A binder for this site on D-aminoacyl-tRNA deacylase from Phycisphaerae has to meet several kinds of chemistry at once. A helical face mixes charged side chains with small and medium nonpolar ones, while the strands beside it expose backbone groups that can accept and donate hydrogen bonds. The problem is to cover the nonpolar surface without crowding it or leaving a polar group stranded.

The binder is a nanobody, numbered sequentially along its chain rather than by an antibody scheme. None of these designs has been made or assayed, and all structures and binding effects are computed.

Target sequence: MICIVQRVLEAHVSVGHEVVGRIGSGLVVLAAVQRRDTEADITWTAGKLTTLRIFPSADGQKNFDRDVKEIGGGILLVSNFTVAAATAKGRRPSLDNAADPAAGRVMFDKLLAAVAATGIPTATGRFGADMAVHLVNDGPVTMIVESPIRATAQET

Starting nanobody: QVQLQESGGGLVQAGGSLRLSCAVSGSSFSLVLTDWYRQAPGKQRELVASLTSDGSTDYADSVKGRFTITRDNAKNTVYLQMNSLKPEDTAVYYCHALVRLFTPGGLHRAYWGQGTQVTVSS

Predicted structure:
Amino acid sequence: MICIVQRVLEAHVSVGHEVVGRIGSGLVVLAAVQRRDTEADITWTAGKLTTLRIFPSADGQKNFDRDVKEIGGGILLVSNFTVAAATAKGRRPSLDNAADPAAGRVMFDKLLAAVAATGIPTATGRFGADMAVHLVNDGPVTMIVESPIRATAQET
Amino acid sequence: QVQLQESGGGLVQAGGSLRLSCAVSGSSFSLVLTDWYRQAPGKQRELVASLTSDGSTDYADSVKGRFTITRDNAKNTVYLQMNSLKPEDTAVYYCHALVRLFTPGGLHRAYWGQGTQVTVSS
Repeated sequence: MICIVQRVLEAHVSVGHEVVGRIGSGLVVLAAVQRRDTEADITWTAGKLTTLRIFPSADGQKNFDRDVKEIGGGILLVSNFTVAAATAKGRRPSLDNAADPAAGRVMFDKLLAAVAATGIPTATGRFGADMAVHLVNDGPVTMIVESPIRATAQET
Repeated sequence: QVQLQESGGGLVQAGGSLRLSCAVSGSSFSLVLTDWYRQAPGKQRELVASLTSDGSTDYADSVKGRFTITRDNAKNTVYLQMNSLKPEDTAVYYCHALVRLFTPGGLHRAYWGQGTQVTVSS
């Protein structure tokens, strides 16, 4: 599972003219379910997203000191399968590693459930819709979070 | 508040069938994902079946072709039809639901049921 994680001052997703998910300070996560992803990848990814220390200390002396829960922030989790694209060969992206839409939907919703179970304010877009993602990146701070192939299962 | 109530567990002979039910009660939410998990003694809780709001399903390899997850939207009830039961299906079965709350931000919450025992005798 591959995620693009952005630290934000605020974010929301709209479909047409409707805001379908919104947060204040926290993380925007553009998540791609890969064909090989299992429940272990969900558990690992949810654990990483919710504990990653990418927020500054309260006194501002450390740049990467606190996780999203410690700052009282939210997570806006957005399905974005093109994050799994391979771009190294030719001029056309390859999506061979991306999960099929039905399997990807189930796995994405499981990730969403795992994140929501932590009690962090959690919102999402609309799976498979044409979405406008609005965000103010705070920093900027952007990180790639990719689950390891042989990850050990973790509690959520 | 949202609450999950499982029923339909019990003792059954190998090769038999059971239908588990999970009634989801409460107000001001929509169901996003409903799952069945199971936990055998001394083992980790494992996912058995999943059903999304658009009807997509997923099953553990050990239950494919034998178990079927369905939902009755009018009753907010999720079912697990378990056929051709084996002794290794013996476990506590848990209902799990992800809901979207009717809030301006569209917040999501996850809920667990209390579990229902399924015992398959050889």

In the starting model, CDR1 and CDR2 face the target helix that carries R105, V106, D109 and K110. CDR3 reaches across the far end of that helix to the strands containing V20, R22 and T122. Each step makes one change to the current lead, which is initially the starting nanobody.

## Step 1: L107W

The binder's L107, in CDR3, rests against P121 in a target loop. With tryptophan here, predicted binding is unchanged, and leucine stays. The indole lies against the same proline, so its extra surface apparently finds nothing more to grip.

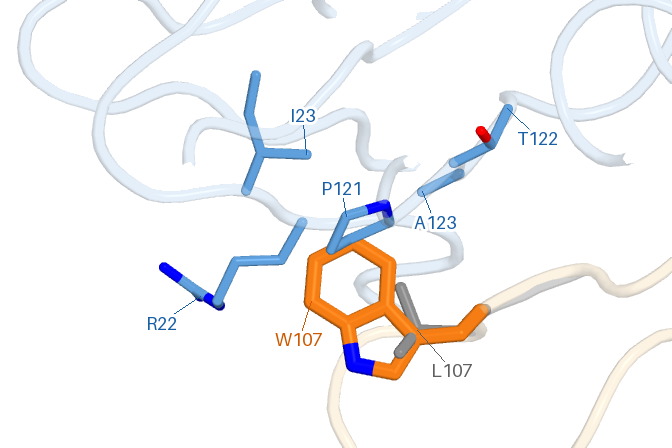
L107W beside target R22, P121 and T122, with the old side chain in gray, the new one in orange and target residues in blue. The close-ups each come from a single predicted structure, whose polar contacts are dashed; the text follows the consensus of the predictions, so the two can differ.

## Step 2: S56D

S56 in CDR2 only grazes the target's A102 and V106. The aspartate variant ranks lower and is dropped. It makes fuller contact with A102, but an alanine cannot pair with a carboxylate, and the cost of shedding water may outweigh the added contact.

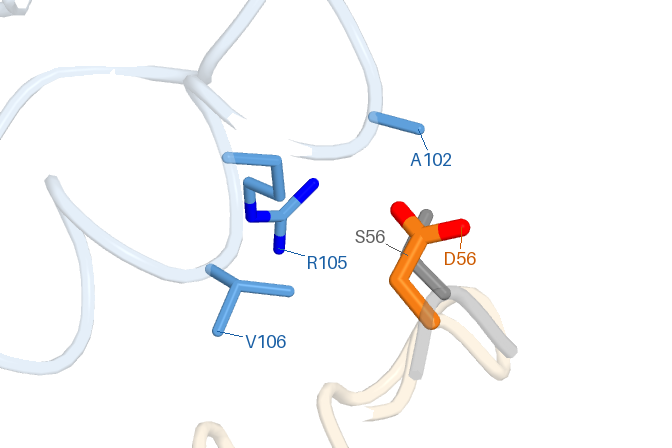
S56D with target A102, R105 and V106.

## Step 3: G105E

G105 in CDR3 forms a main-chain hydrogen bond with the backbone of target R22. Glutamate brings a large predicted gain, and this design becomes the current lead. The backbone bond persists and no new contact appears, so the reason is uncertain. Replacing glycine may stiffen the loop, or the negative charge may favor the nearby arginine, although no salt bridge is modelled.

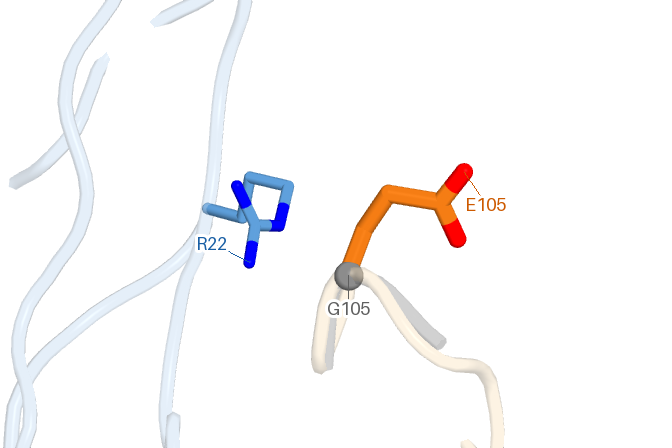
G105E with target R22.

## Step 4: R109K

The binder's R109, in CDR3, makes only glancing contact with target A116. Lysine ranks about level with it and is not adopted. It keeps the positive charge and the same faint contact, suggesting that the interface makes little use of arginine's particular shape here.

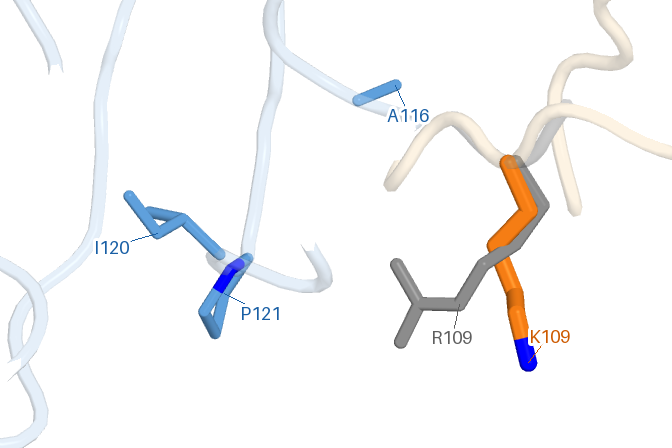
R109K with target A116, I120 and P121.

## Step 5: S53D

S53 in CDR2 hydrogen-bonds to target R105. Aspartate leaves predicted binding essentially unchanged, so serine is retained. The hydrogen bond does become a salt bridge, but the binder's D54 already pairs with this arginine, and another acid may merely repay its own desolvation.

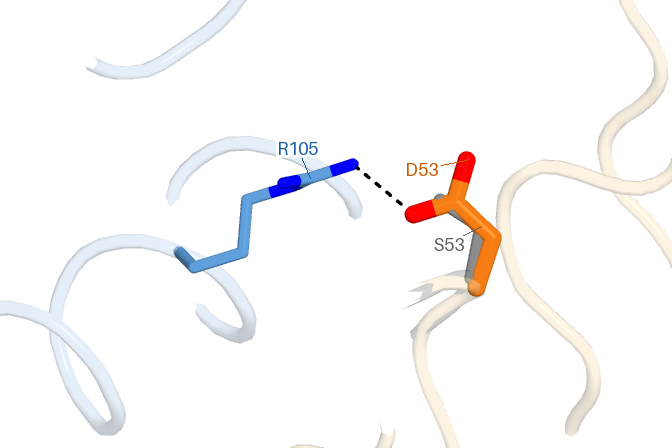
S53D with target R105.

## Step 6: H108N

H108 in CDR3 lies against target L112 and T124, and its backbone hydrogen-bonds to that of T122. Asparagine causes a large predicted loss and is rejected. The variant cannot be placed reliably on the target. A small amide probably cannot replace the flat ring that bridges helix and strand.

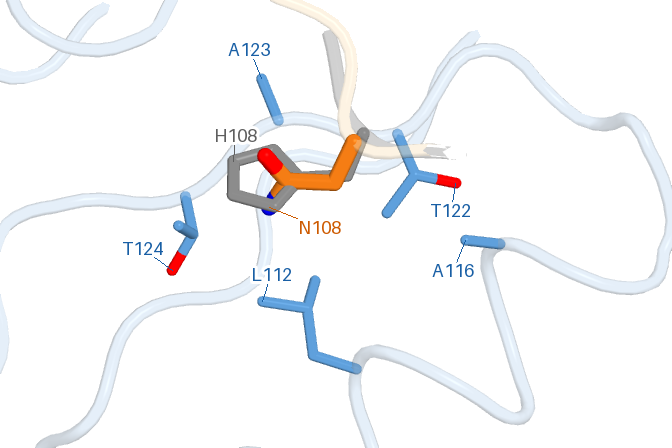
H108N laid onto the earlier design's pose, with target L112, T122 and T124.

## Step 7: A110Y

The binder's A110, in CDR3, sits against A117 of the target helix. The tyrosine variant ranks far lower and is discarded. No dependable binding mode emerges, plausibly because a bulky, rigid ring does not fit this close to the helix.

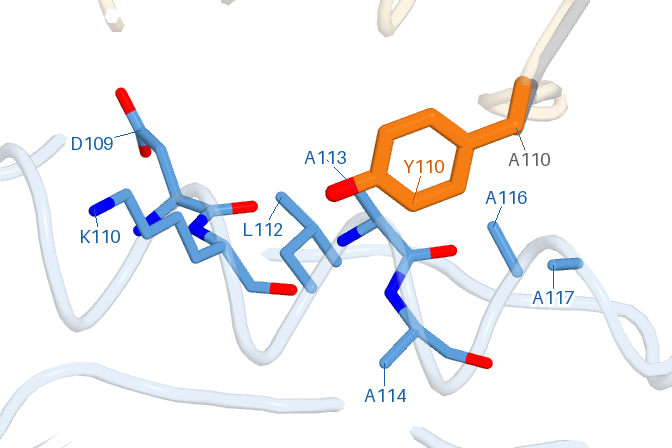
A110Y laid onto the earlier design's pose, with target A113, A116 and A117.

## Step 8: S50T

S50 in CDR2 brushes target V106 and K110. Threonine is predicted to impair binding, and the current lead stands. It presses more closely on K110, where the added methyl may disturb a lysine that also pairs with the binder's D58. The contacts alone do not settle the cause.

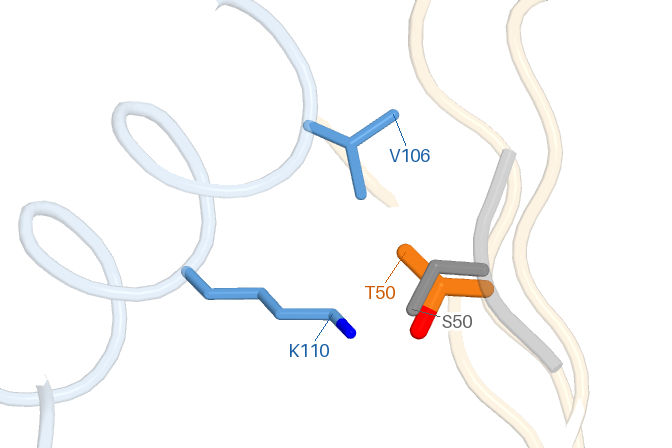
S50T with target V106 and K110.

## Step 9: A110N

The binder's A110, still in contact with target A117, now becomes asparagine. Predicted binding is improved, and the change is carried forward. N110 nestles against target A113 and hydrogen-bonds to its backbone, while the binder's H108 gains an additional hydrogen bond to the backbone of target T122. A compact amide seems able to use the helix's main chain in a space too tight for tyrosine.

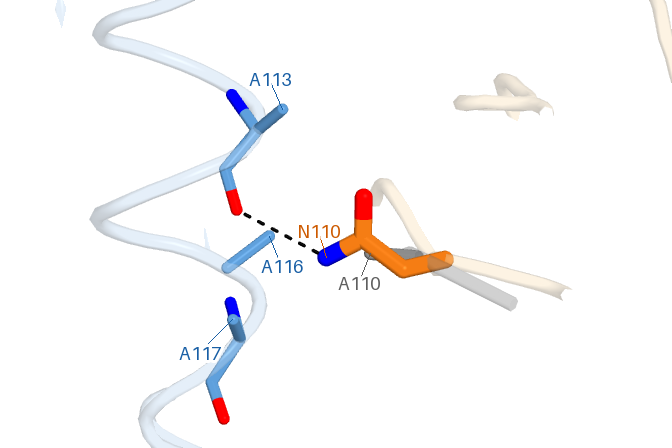
A110N with target A113, A116 and A117.

## Step 10: D54N

D54 in CDR2 lies along target R105 and forms a salt bridge with it. The neutral amide makes no appreciable difference to predicted binding, so aspartate remains. N54 loses the salt bridge but still touches the arginine, implying that fit matters more than charge here.

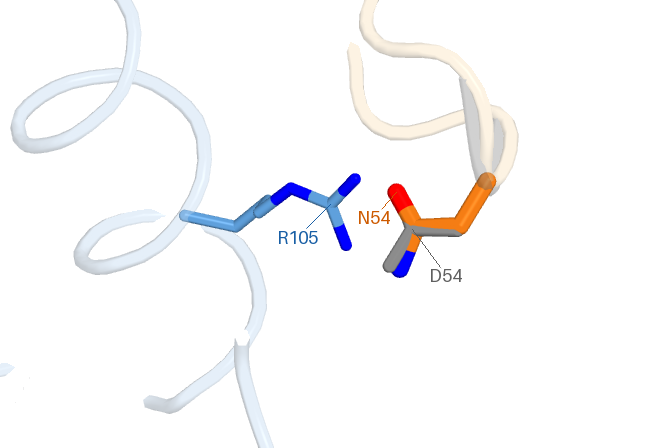
D54N with target R105.

## Step 11: L107K

The binder's L107, resting on target P121, is changed to lysine. The result is a large predicted loss, and leucine is kept. The model gives no trustworthy placement for this variant. Since tryptophan is tolerated, the proline probably needs a nonpolar partner more than one of a particular size.

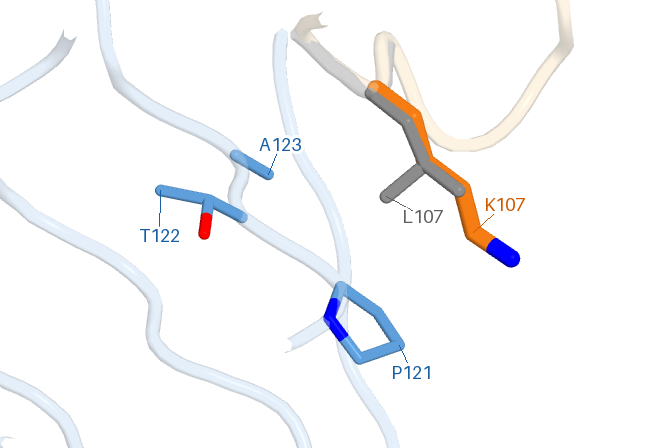
L107K with target P121, T122 and A123.

## Step 12: D54Y

Tyrosine replaces the binder's D54, with its close contact and salt bridge to target R105. Predicted binding is sharply reduced, and the change is set aside. Y54 still touches the arginine, but the salt bridge is gone, as is the hydrogen bond from the binder's S53. Asparagine shows that the charge is dispensable, so bulk disturbing the local arrangement is the likelier cause.

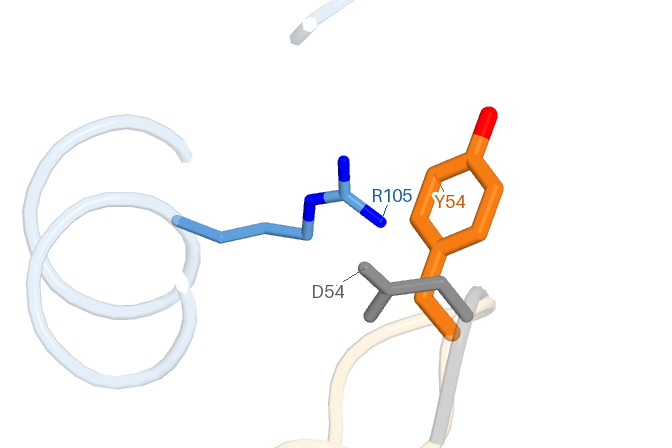
D54Y with target R105.

## Step 13: V32T

V32 in CDR1 skims target D109 and L112. The threonine variant ranks higher and becomes the current lead. T32 touches the same residues just as lightly. Elsewhere, the binder's L107 gains contact with target T122, and H108 gives up its additional hydrogen bond there. A hydroxyl may suit the acidic neighbor better than a methyl, or CDR3 may settle differently, but the contacts offer no clear explanation.

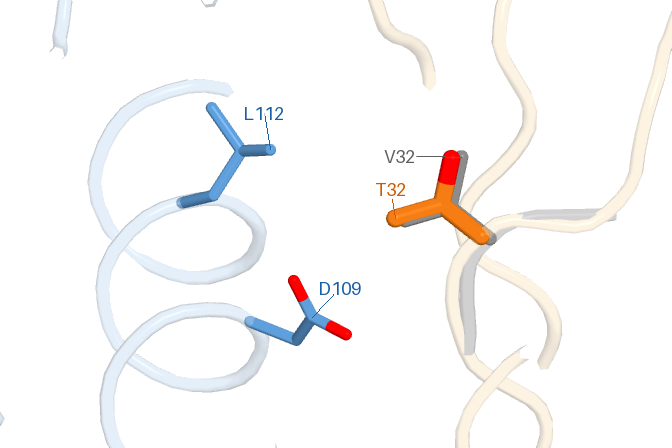
V32T with target D109 and L112.

## Step 14: L33F

L33 in CDR1 lies across target D109 and K110. Phenylalanine is predicted to impair binding severely and is not kept. The complex no longer adopts a credible arrangement. Leucine likely fills the available space, leaving a larger ring to push the nanobody off the helix.

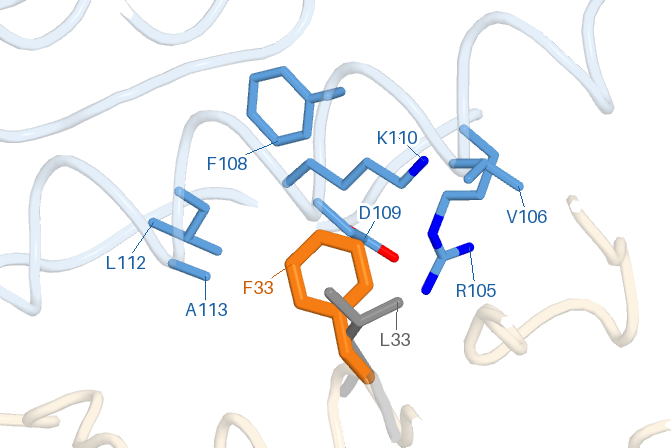
L33F laid onto the earlier design's pose, with target D109, K110 and A113.

## Step 15: T57Y

T57 in CDR2 has only marginal contact with target V106. Tyrosine gives a predicted loss, so threonine stays. The ring is no better engaged with the valine. The binder's S56 now touches target R105, and its D58 escapes the like charge of target E39. Both shifts look harmless or helpful, leaving the loss unexplained.

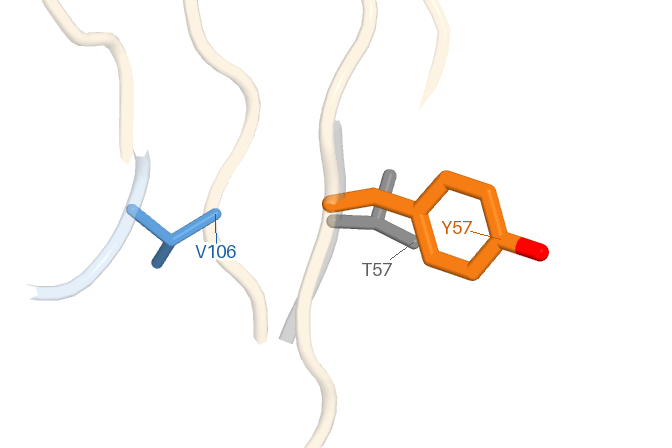
T57Y with target V106.

## Step 16: H108E

Glutamate replaces the binder's H108, which contacts target L112 and T124 and bonds to the backbone of T122. This variant ranks far lower and is rejected. As with asparagine, its position on the target becomes uncertain. Both results point to a need for the ring, and a carboxylate against leucine may add a further penalty.

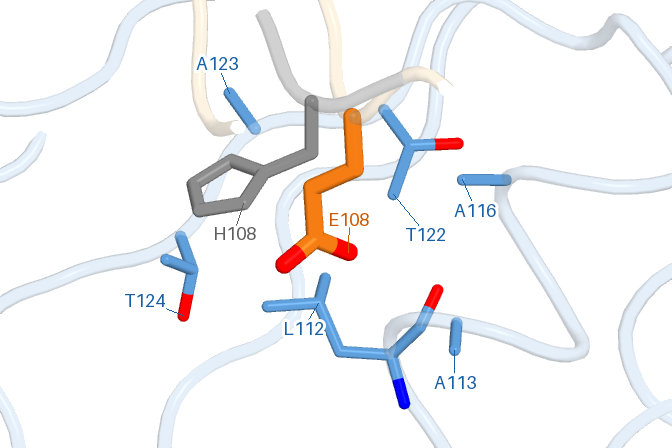
H108E laid onto the earlier design's pose, with target L112, T122 and T124.

## Step 17: G106R

G106 in CDR3 passes lightly over target V20, T122 and A123. With arginine, predicted binding is greatly reduced, and glycine is retained. No convincing complex is obtained. There may be no room for a side chain here, or the loop may need a backbone conformation that glycine adopts most easily.

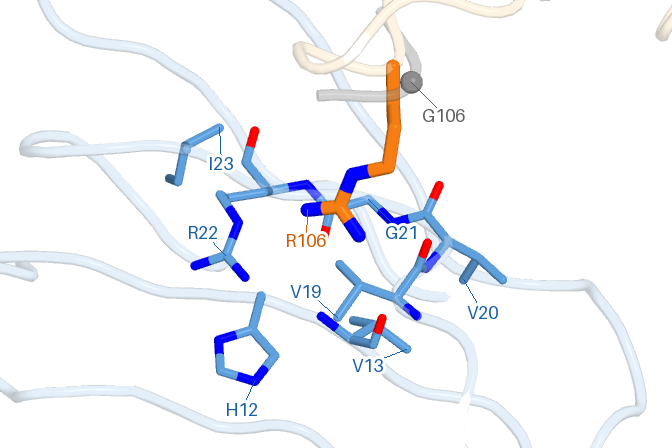
G106R laid onto the earlier design's pose, with target V20, G21 and R22.

## Step 18: G106V

The binder's G106, just touching target V20, T122 and A123, now becomes valine. The change produces a large predicted loss and is discarded. Valine makes contact with target V20, but the binder's R100 loses its hydrogen bond to that residue's backbone. Even a modest side chain appears to dislodge the loop from the strand.

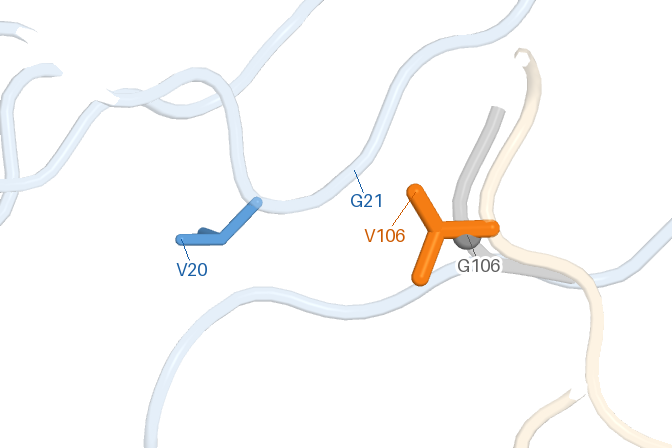
G106V with target V20 and G21.

## What the predictions favor

The best design is V32T+G105E+A110N. It ranks far higher than the starting nanobody, and its interface is modelled with confidence.

Final nanobody: QVQLQESGGGLVQAGGSLRLSCAVSGSSFSLTLTDWYRQAPGKQRELVASLTSDGSTDYADSVKGRFTITRDNAKNTVYLQMNSLKPEDTAVYYCHALVRLFTPEGLHRNYWGQGTQVTVSS

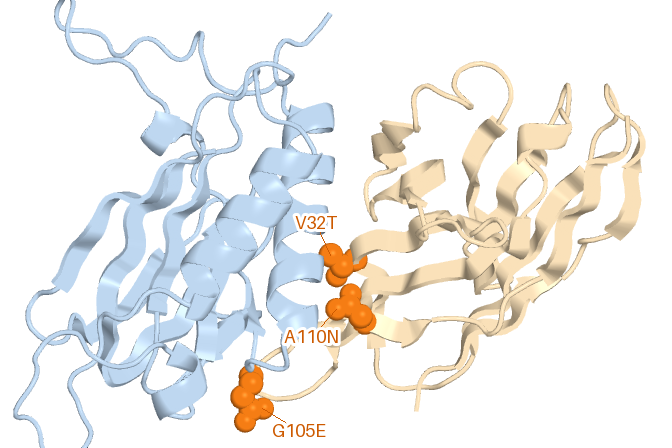
The final complex, with the target in pale blue, the binder in pale orange and the side chains that differ from the start as orange spheres.

Along the target's strands, the predictions favor a CDR3 that preserves backbone hydrogen bonds to V20, R22 and T122. In the binder, that means glutamate rather than glycine at 105, glycine at 106, a nonpolar side chain at 107 to cover target P121, and histidine at 108 against target L112 and T124.

On the helix, they favor close-fitting side chains: threonine at binder position 32, leucine at 33, and asparagine at 110 to reach the backbone of target A113. Small polar residues at binder positions 53 and 54 suit target R105, with or without a charge. The binder's L47, T52, D58, L98 and R100 also make contacts, but their contributions are untested.

The changes to avoid are aromatic bulk at binder positions 33, 54, 57 and 110, a side chain at 106, lysine at 107 and loss of the ring at 108. Serine is also preferred to threonine at 50 and to aspartate at 56. In these models, an added contact or salt bridge is not enough to improve binding, and fit to the helix and strands appears to count for more.